# Mutating a minibinder against the ribonuclease VapC

The binder covered a largely helical surface of the bacterial ribonuclease VapC, where leucines, methionine and aromatic side chains lay among charged residues and short loops. It was a 67-residue minibinder with three helices.

Target sequence: MRVLLDTCVLSELSKPRPDARVHALVPRLQASRTFVSAITLGELAFGVARMPKSKRRTELEAWLARMEERFAGHVLAVDAEVGRLWGERLAQAQRNGHTVAPADGLIAATAVRHGLTVLTRDTAPFAALGAAVADPWTATD

Starting binder: ESAKRRKARDLLRRFRRLFRDDDDDDDDDDDDDDDLYGAFIWFLWFVAAREFGIDAEEFYEVWLELQ

A model of the two together, with the target as the first chain:
Amino acid sequence: MRVLLDTCVLSELSKPRPDARVHALVPRLQASRTFVSAITLGELAFGVARMPKSKRRTELEAWLARMEERFAGHVLAVDAEVGRLWGERLAQAQRNGHTVAPADGLIAATAVRHGLTVLTRDTAPFAALGAAVADPWTATD
Amino acid sequence: ESAKRRKARDLLRRFRRLFRDDDDDDDDDDDDDDDLYGAFIWFLWFVAAREFGIDAEEFYEVWLELQ
């Protein structure tokens, strides 16, 4: 299964005692089949940029830049095709009565563009744009 | 201990110092730092997998040993 990881799954997996159902993902992760959105990278950059000026902030900025460089193929861009898909799918979702935040919509369009399943706790906004979704907190084998 | 596990441990120790400085025990891990820490840990796994060949389960075991 090729997956796009949402921030909430990353946060849960980093806990010393994550939810057992989310923890069961770890043996199934393969670096070649695991991706994140450029929007998620933007959320990390926002978190670092909000920190008070410090040596820690400077070092985290350097780490983020290094990781972006090393993972270009696994941090998926919002390119013209993703942008077009986002616009089309958002219009459909709004006609169906759904309101989807721009960040979630762009992540969903990225997943659709690349045939990925979004692993997330909050499946509704991604499903509204027609992305494949899975909630590890409620998933069965 | 294998060379890839040792390299992963060294990487995680260097990175951990950015978040778990022992100067302050009431520490700052209830804020946005948990989201940042978690995301960076899994980004470090991508580096380790590509550079050292360590899989996610083995990397996670090393991370747990450091907790």
């Amino acid at each position: 299964m090729r997956v796009l990881l949402d921030t909430c799954v990353l946060s849960e997996l980093s806990k010393p005692r994550p939810d057992a159902r989310v923890h069961a993902l770890v043996p199934r992760l393969q670096a070649s089949r695991t991706f994140v959105s450029a929007i998620t990278l933007g959320e990390l950059a926002f978190g670092v940029a909000r920190m008070p000026k410090s040596k820690r902030r400077t070092e985290l900025e350097a780490w983020l830049a290094r990781m972006e460089e090393r993972f270009a193929g696994h941090v998926l861009a919002v390119d013209a095709e993703v942008g077009r898909l986002w616009g089309e799918r958002l219009a459909q979702a709004q006609r169906n009565g759904h309101t989807v935040a721009p960040a979630d919509g762009l992540i969903a369009a990225t997943a659709v563009r690349h045939g990925l399943t979004v692993l997330t706790r909050d499946t509704a906004p991604f499903a509204a744009l027609g992305a494949a979704v899975a909630d590890p907190w409620t998933a069965t084998d | 201990e294998s060379a890839k596990r040792r390299k992963a441990r060294d990487l995680l120790r260097r990175f951990r110092r950015l978040f778990r400085d022992d100067d302050d025990d009431d520490d700052d891990d209830d804020d946005d730092d948990d989201d940042l820490y978690g995301a960076f840990i899994w980004f470090l796994w991508f580096v380790a997998a590509r550079e050292f060949g360590i899989d996610a389960e083995e990397f996670y075991e090393v991370w747990l040993e450091l907790q």

All structures here were predicted, and the outcomes came from scoring their interfaces, with nothing measured. Each candidate was built on, and compared with, the best design so far. Residues belong to the binder unless marked as the target's.

## 1. F19V+F46L+V47E

Phe19 rested on target Leu60, Phe46 on target Thr34 and Phe71, and Val47 on target Phe71. The candidate came out far ahead in the prediction and became the best design so far.

Val19 kept its contact, Leu46 met target Ala31, Phe71 and His74, and Glu47 added salt bridges to target Arg66 and Arg70. The pose shifted, and Trp42 gained a hydrogen bond to target Thr34. Charge pairing and reseating plausibly both helped, though neither was isolated.

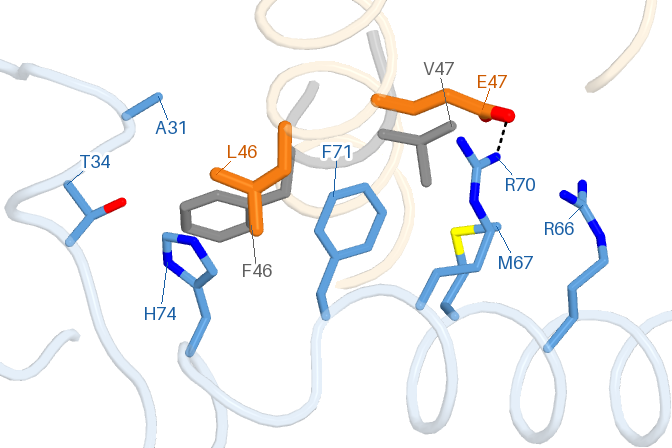
F46L+V47E near target Ala31, Arg66, Arg70 and Phe71, with old side chains gray, new ones orange and target residues blue. Only one of the repeated predictions is pictured each time, with dashes for its possible hydrogen bonds; the description keeps to bonds found in a majority of the models.

## 2. W42F+R50E+E57R

Trp42 lay against target Leu5, Leu10, Thr34, Phe35, Val36 and His74. Arg50 hydrogen-bonded to the backbone of target Arg70, close to its like charge, and Glu57 touched target Pro27. The prediction was about level, so nothing was kept.

Phe42 retained much of the packing but no hydrogen bond, Glu50 paired with target Arg70, and Arg57 stayed on the proline. Gains and losses may have cancelled.

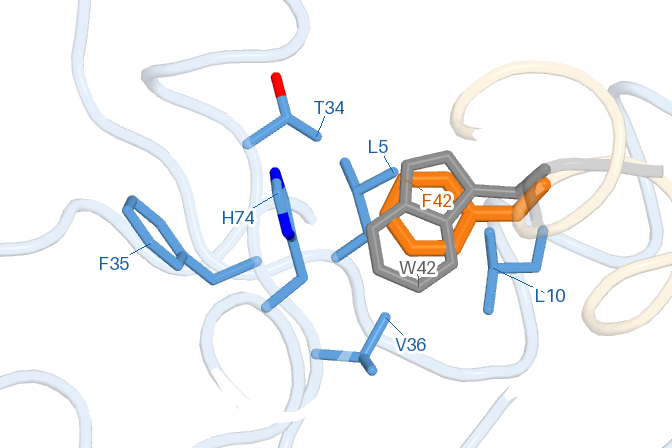
W42F beside target Leu5, Leu10, Thr34 and Val36.

## 3. V19D+W45Q+R50Y

Val19 touched target Leu60, Trp45 covered target Leu29, Gln30 and Ala31, and Arg50 adjoined target Arg70 and Phe71. This was a poorer predicted binder.

Asp19 formed a salt bridge with target Arg56 and Tyr50 hydrogen-bonded to target His74, but Gln45 only grazed target Ala31. The new polar contacts apparently did not repay the lost hydrophobic cover.

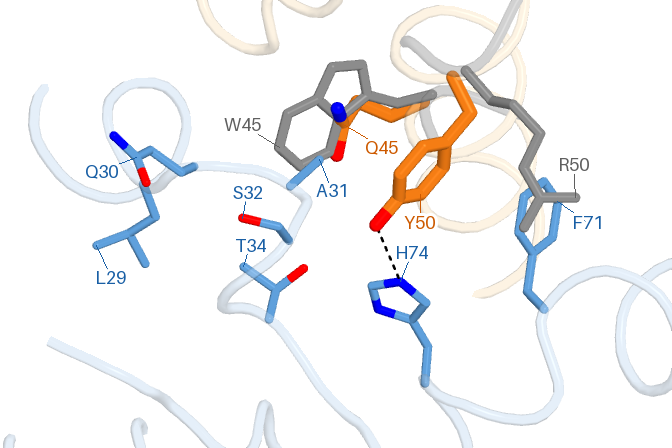
R50Y+W45Q near target Leu29, Gln30, Ala31, Phe71 and His74.

## 4. F15K+Y60G+Q67N

Phe15 leaned on target Trp63, Tyr60 on target Leu13 and Val26, and Gln67 on target Pro16. The candidate fell far behind in the prediction.

No reliable complex emerged, so new contacts could not be read. Losing aromatic rings at both ends of the interface was a likely cause, and glycine also tends to destabilize helices.

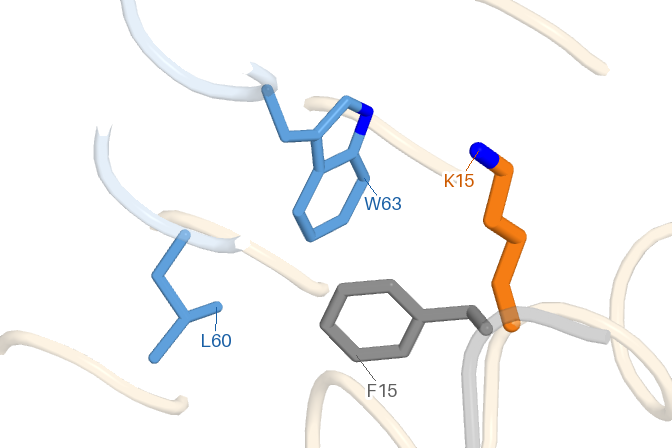
F15K beside target Leu60 and Trp63.

## 5. F15L+D33E+F43Y

Phe15 contacted target Trp63, Asp33 brushed target Arg50, and Phe43 sat against target Met67, Phe71 and Val75. By the score, the result was greatly inferior.

The model could not place this binder with confidence. A hydroxyl at 43 might have been costly in such nonpolar surroundings, or position 15 might have needed a ring.

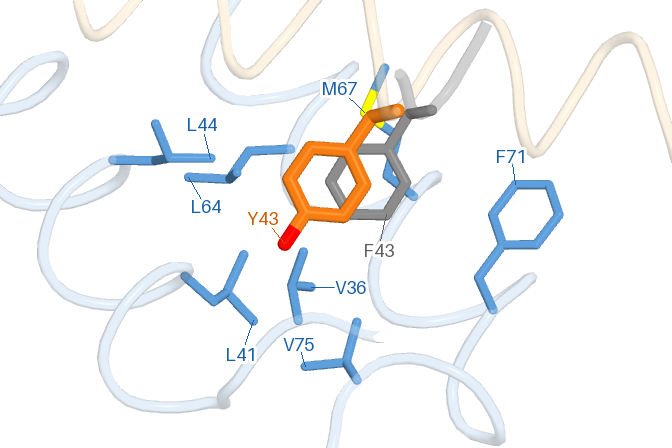
F43Y among target Val36, Met67, Phe71 and Val75.

## 6. F43L+A48V+D55T

Phe43 packed against target Met67, Phe71 and Val75, while Ala48 and Asp55 had no lasting target contact. This was a much poorer predicted binder.

Leu43 reached only target Met67, and Trp42 lost target Leu5 and Thr34. The other mutated positions stayed off the interface, making the smaller side chain at 43 the main suspect, although effects on the fold remained possible.

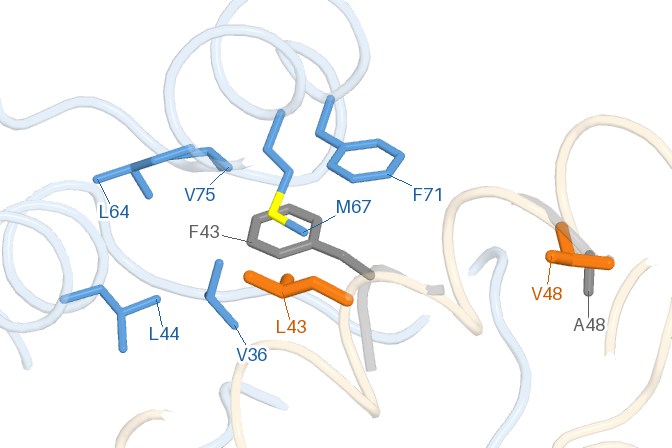
F43L+A48V, with target Met67, Phe71 and Val75.

## 7. G38V+W63S+L64V

Gly38 skimmed target Leu10, Ser11 and Ser14. Trp63 packed against target Ser14 and hydrogen-bonded to its backbone, and Leu64 touched target Pro16 and Pro18. The prediction put the candidate far behind.

Val38 met both target serines, but Ser63 lost contact and Val64 kept only target Pro16. The shorter side chains probably loosened the third helix's hold.

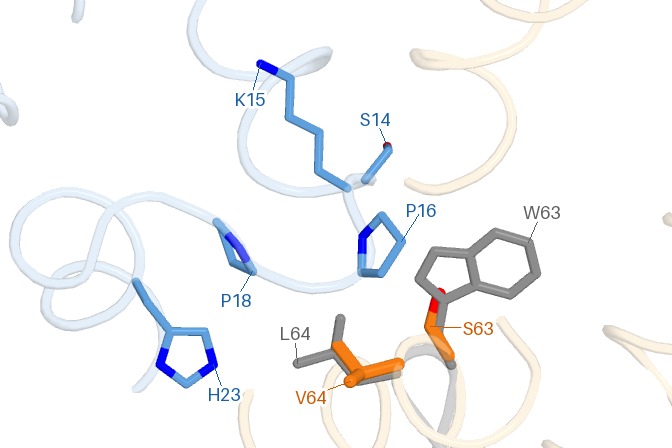
L64V+W63S near target Ser14, Pro16 and Pro18.

## 8. L18I+D35Y+E47Y

Leu18 touched target Glu59, Asp35 touched target Thr7, and Glu47 bridged target Arg66 and Arg70. The score hardly moved, and the mutations were dropped.

Ile18 extended to target Leu60 and Trp63, and Tyr35 to target Glu43 and Leu44. Tyr47 lay on target Arg70 and Phe71. Extra packing may have offset the missing salt bridges.

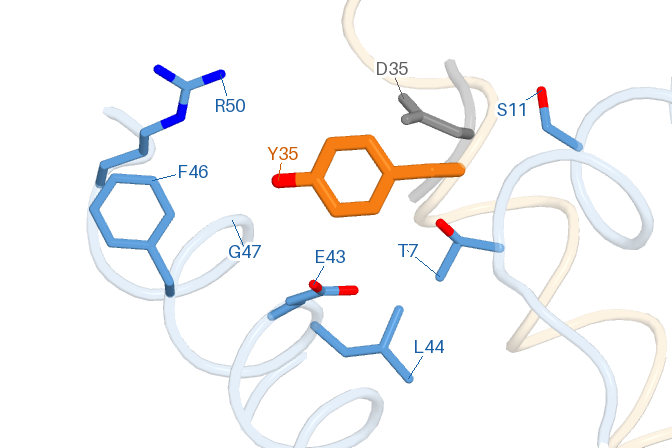
D35Y near target Thr7, Glu43 and Leu44.

## 9. Y37L+A49S+L64Y

Tyr37 lightly touched target Ser14 and Arg56, Ala49 grazed target Ala31, and Leu64 rested on target Pro16 and Pro18. A better predicted binder resulted, and it became the best design so far.

Leu37 and Ser49 remained marginal. Tyr64 packed against target Pro18 and His23 and hydrogen-bonded to the backbone of target Leu13. Combining a broad ring with a polar tip, it was the likeliest contributor, though it was not tested alone.

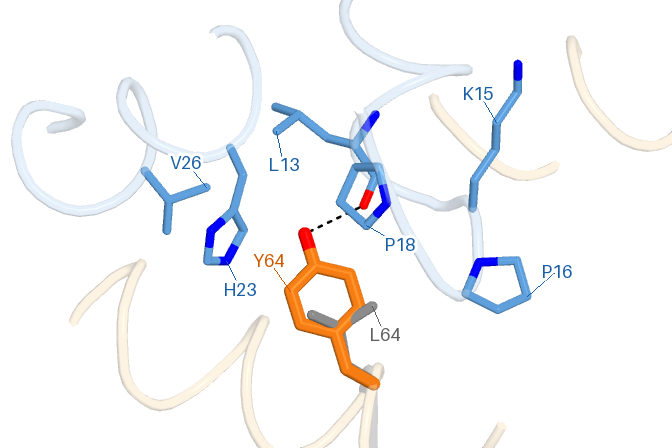
L64Y beside target Leu13, Pro18 and His23.

## 10. S2P+R50E+E57Q

Ser2 lay off the interface, Arg50 bonded to the backbone of target Arg70, and Glu57 touched target Pro27. The candidate roughly tied in the prediction and was not kept.

Pro2 made no contact and Gln57 kept the existing one. Glu50 again paired with target Arg70, perhaps just trading one polar interaction for another.

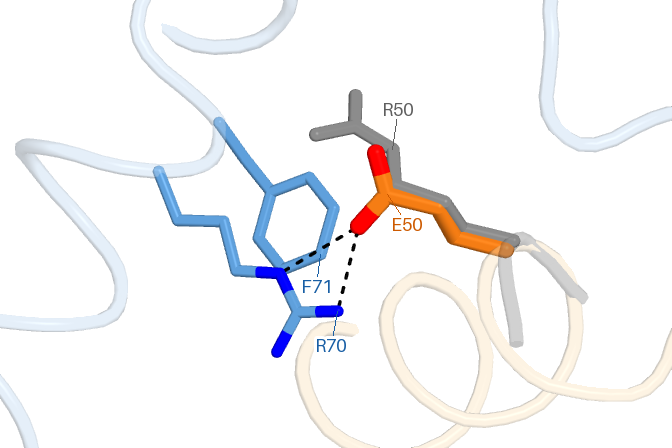
R50E beside target Arg70 and Phe71.

## 11. L46Q+E47P+E57R

Leu46 contacted target Ala31, Phe71 and His74, Glu47 paired with target Arg66 and Arg70, and Glu57 met target Pro27. This combination proved far inferior by the score.

Gln46 lost target His74, Pro47 lost the salt bridges, and Arg57 only brushed target Val26. Trp42 also lost its hydrogen bond. Proline, lacking a backbone NH, probably disturbed the central helix.

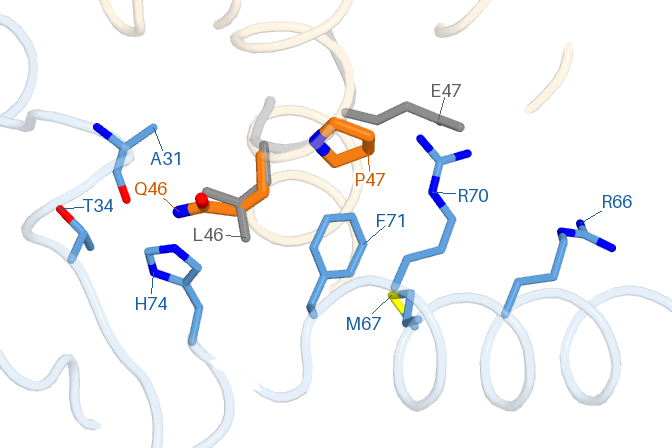
L46Q+E47P near target Arg66, Arg70, Phe71 and His74.

## 12. L18I+W42H+E57R

Leu18 lay on target Glu59, Leu60 and Trp63, Trp42 filled the pocket around target Leu5 and Val36, and Glu57 touched target Pro27. The candidate came out behind in the prediction.

His42 reached only target Leu10, Ile18 lost target Trp63, and Arg57 left the proline. Since I18 and R57 had each appeared in level candidates, the smaller, more polar histidine was the likelier problem.

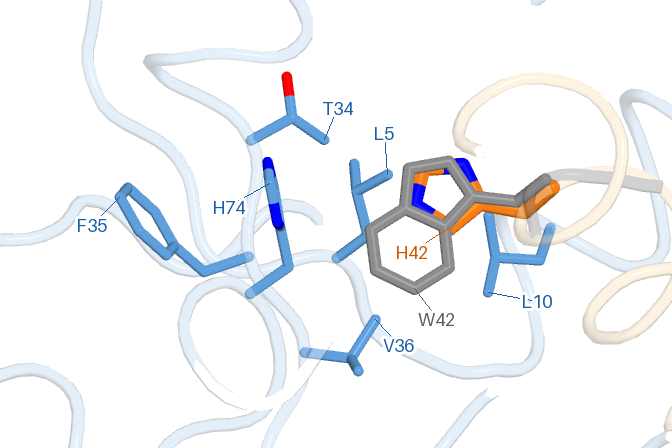
W42H among target Leu5, Leu10, Thr34 and Val36.

## 13. D35Q+R50K+Y64P

Asp35 grazed target Ser11 and Leu44, Arg50 adjoined target Arg70 and Phe71, and Tyr64 engaged target Leu13, Pro18 and His23. Predicted binding was much poorer.

Gln35 met target Thr7, Lys50 kept only faint contact, and Pro64 had none that persisted. Proline removed the tyrosine's interactions and may also have distorted the third helix.

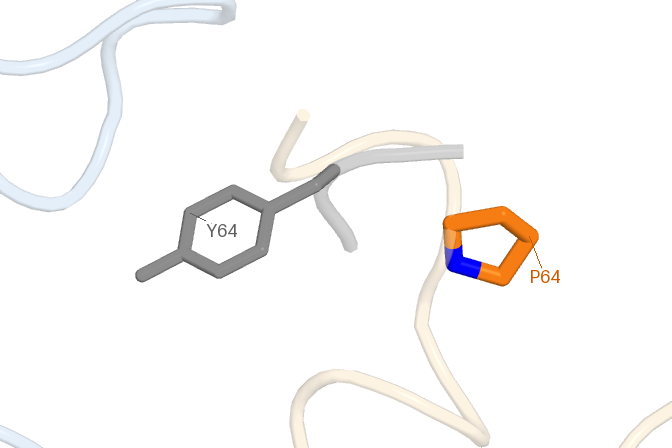
Y64P, with the old binder overlaid on the new pose and no target residue near enough to draw.

## 14. A39G+F40L+L44G

Ala39 touched target Leu44, Phe40 lay on target Leu60 and Trp63, and Leu44 on target Trp63. The prediction was essentially unchanged, so the best design so far stood.

Leu40 preserved the packing, while both glycines made only slight contact. A new salt bridge from Arg14 to target Glu59 and backbone hydrogen bonds elsewhere may have compensated.

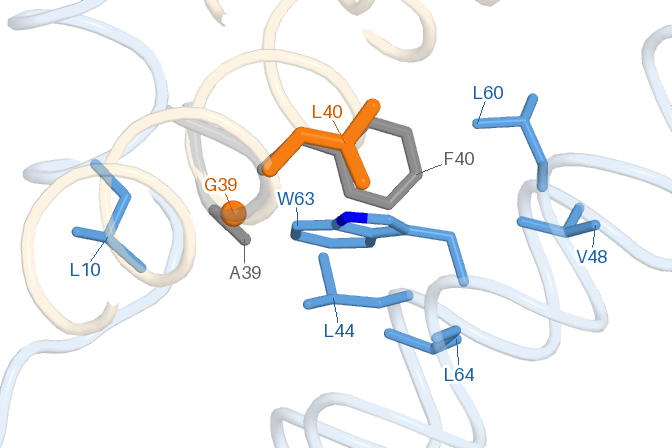
F40L+A39G near target Leu44, Leu60 and Trp63.

## 15. F15W+R20E+R50I

Phe15 contacted target Leu60 and Trp63, Arg20 skimmed target Arg56, and Arg50 met target Arg70 and Phe71. The score was about even, and nothing was carried forward.

Trp15 stayed on target Trp63, Glu20 made no lasting contact, and Ile50 kept target Phe71. Another aromatic seemed acceptable at 15, and the hydrogen bond at 50 looked dispensable.

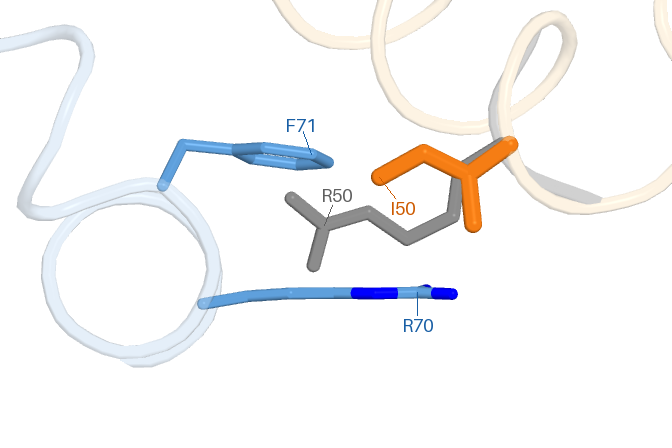
R50I beside target Arg70 and Phe71.

## 16. D35H+W42N+E47D

Asp35 brushed target Ser11 and Leu44, Trp42 occupied its pocket by target Thr34, and Glu47 bridged target Arg66 and Arg70. This candidate landed far behind in the prediction.

His35 packed against target Ser11, Asn42 retained only target Leu10, and the shorter Asp47 no longer reached target Arg66. The largely vacated pocket probably mattered most.

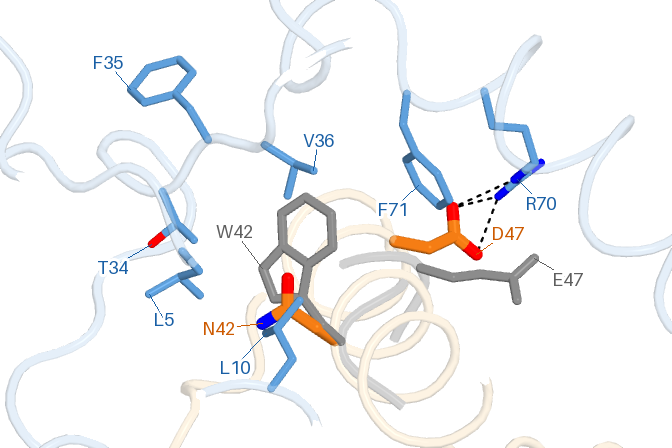
W42N+E47D, with target Leu5, Leu10, Thr34, Arg70 and Phe71.

## 17. F43L+S49A+Y64L

Phe43 contacted target Trp63, Met67, Phe71 and Val75, Ser49 grazed target Ala31, and Tyr64 bonded to target Leu13. By the score, the candidate was markedly inferior.

Ala49 stayed marginal, and Leu64 touched only target Pro16. As in candidate 6, Leu43 missed target Phe71 and Val75 while Trp42 lost target Thr34, suggesting that Phe43 helped seat its neighbor.

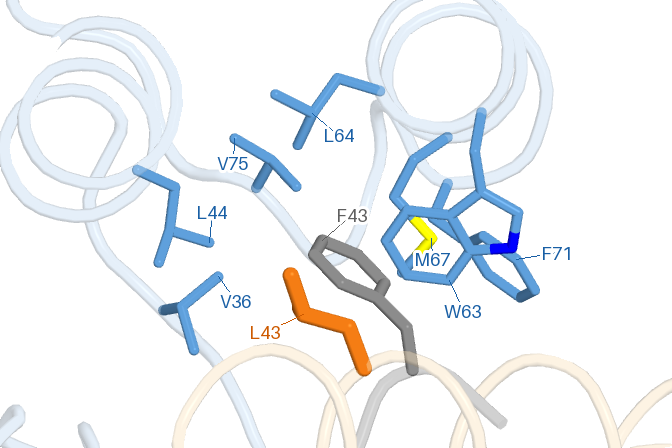
F43L among target Trp63, Met67, Phe71 and Val75.

## 18. W42Y+E47Y+W63S

Trp42 hydrogen-bonded to target Thr34 within its pocket, Glu47 paired with target Arg66 and Arg70, and Trp63 held target Ser14. The outcome was a poorer predicted binder.

Tyr42 kept much of the packing and bonded to target Thr34, Tyr47 traded salt bridges for packing, and Ser63 lost contact. Because Phe42 and Tyr47 had each appeared in level candidates, W63S was the leading suspect, though the losses may have added up.

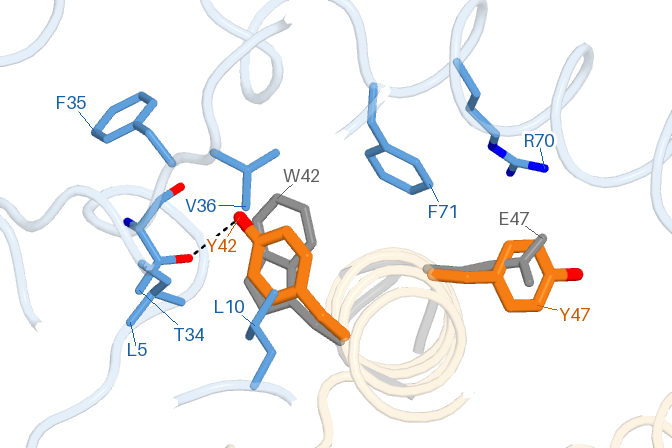
W42Y+E47Y, with target Leu5, Thr34, Val36, Arg70 and Phe71.

## The resulting design

Candidate 9 was the best overall, carrying F19V+Y37L+F46L+V47E+A49S+L64Y. It came out far ahead of the start in the prediction, with a confidently modelled interface.

Final binder: ESAKRRKARDLLRRFRRLVRDDDDDDDDDDDDDDDLLGAFIWFLWLEASREFGIDAEEFYEVWYELQ

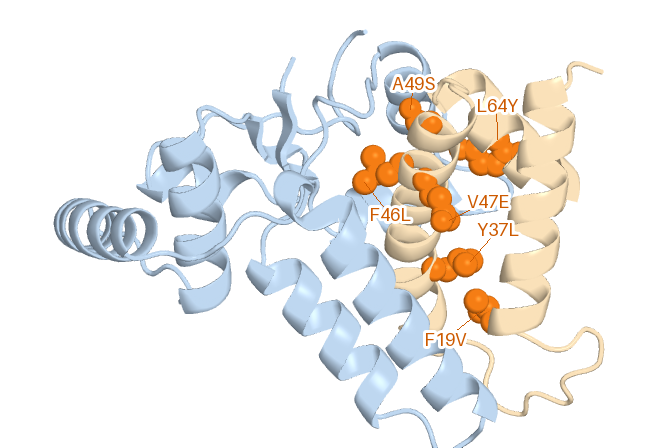
The final complex, with the target pale blue, the binder pale orange and the mutated side chains as orange spheres.

## What the predictions favored

Mutations always came in groups, so these preferences were inferred. The predictions favored large aromatics at the center: tryptophan at 42, reaching target Leu5, Leu10 and Thr34, and phenylalanine at 43, against target Met67, Phe71 and Val75. Phenylalanine was tolerated at 42, whereas every candidate with a small polar residue there, or any replacement at 43, fell behind.

Around that core, they favored an aromatic at 15 against target Trp63, a hydrophobic residue at 40, tryptophan at 45 over target Leu29 to Ala31, and leucine at 46. Glutamate at 47 suited target Arg66 and Arg70, although tyrosine held level in one combination. On the third helix, Tyr60, Trp63 and Tyr64 covered the target from Leu13 to Val26, the latter two hydrogen-bonding to its backbone.

Positions 50 and 57 accepted varied side chains, and extra salt bridges did not guarantee a predicted gain. The changes to avoid were prolines within the contacting helices and small or polar replacements for the aromatics at 15, 42, 43, 45, 60, 63 and 64.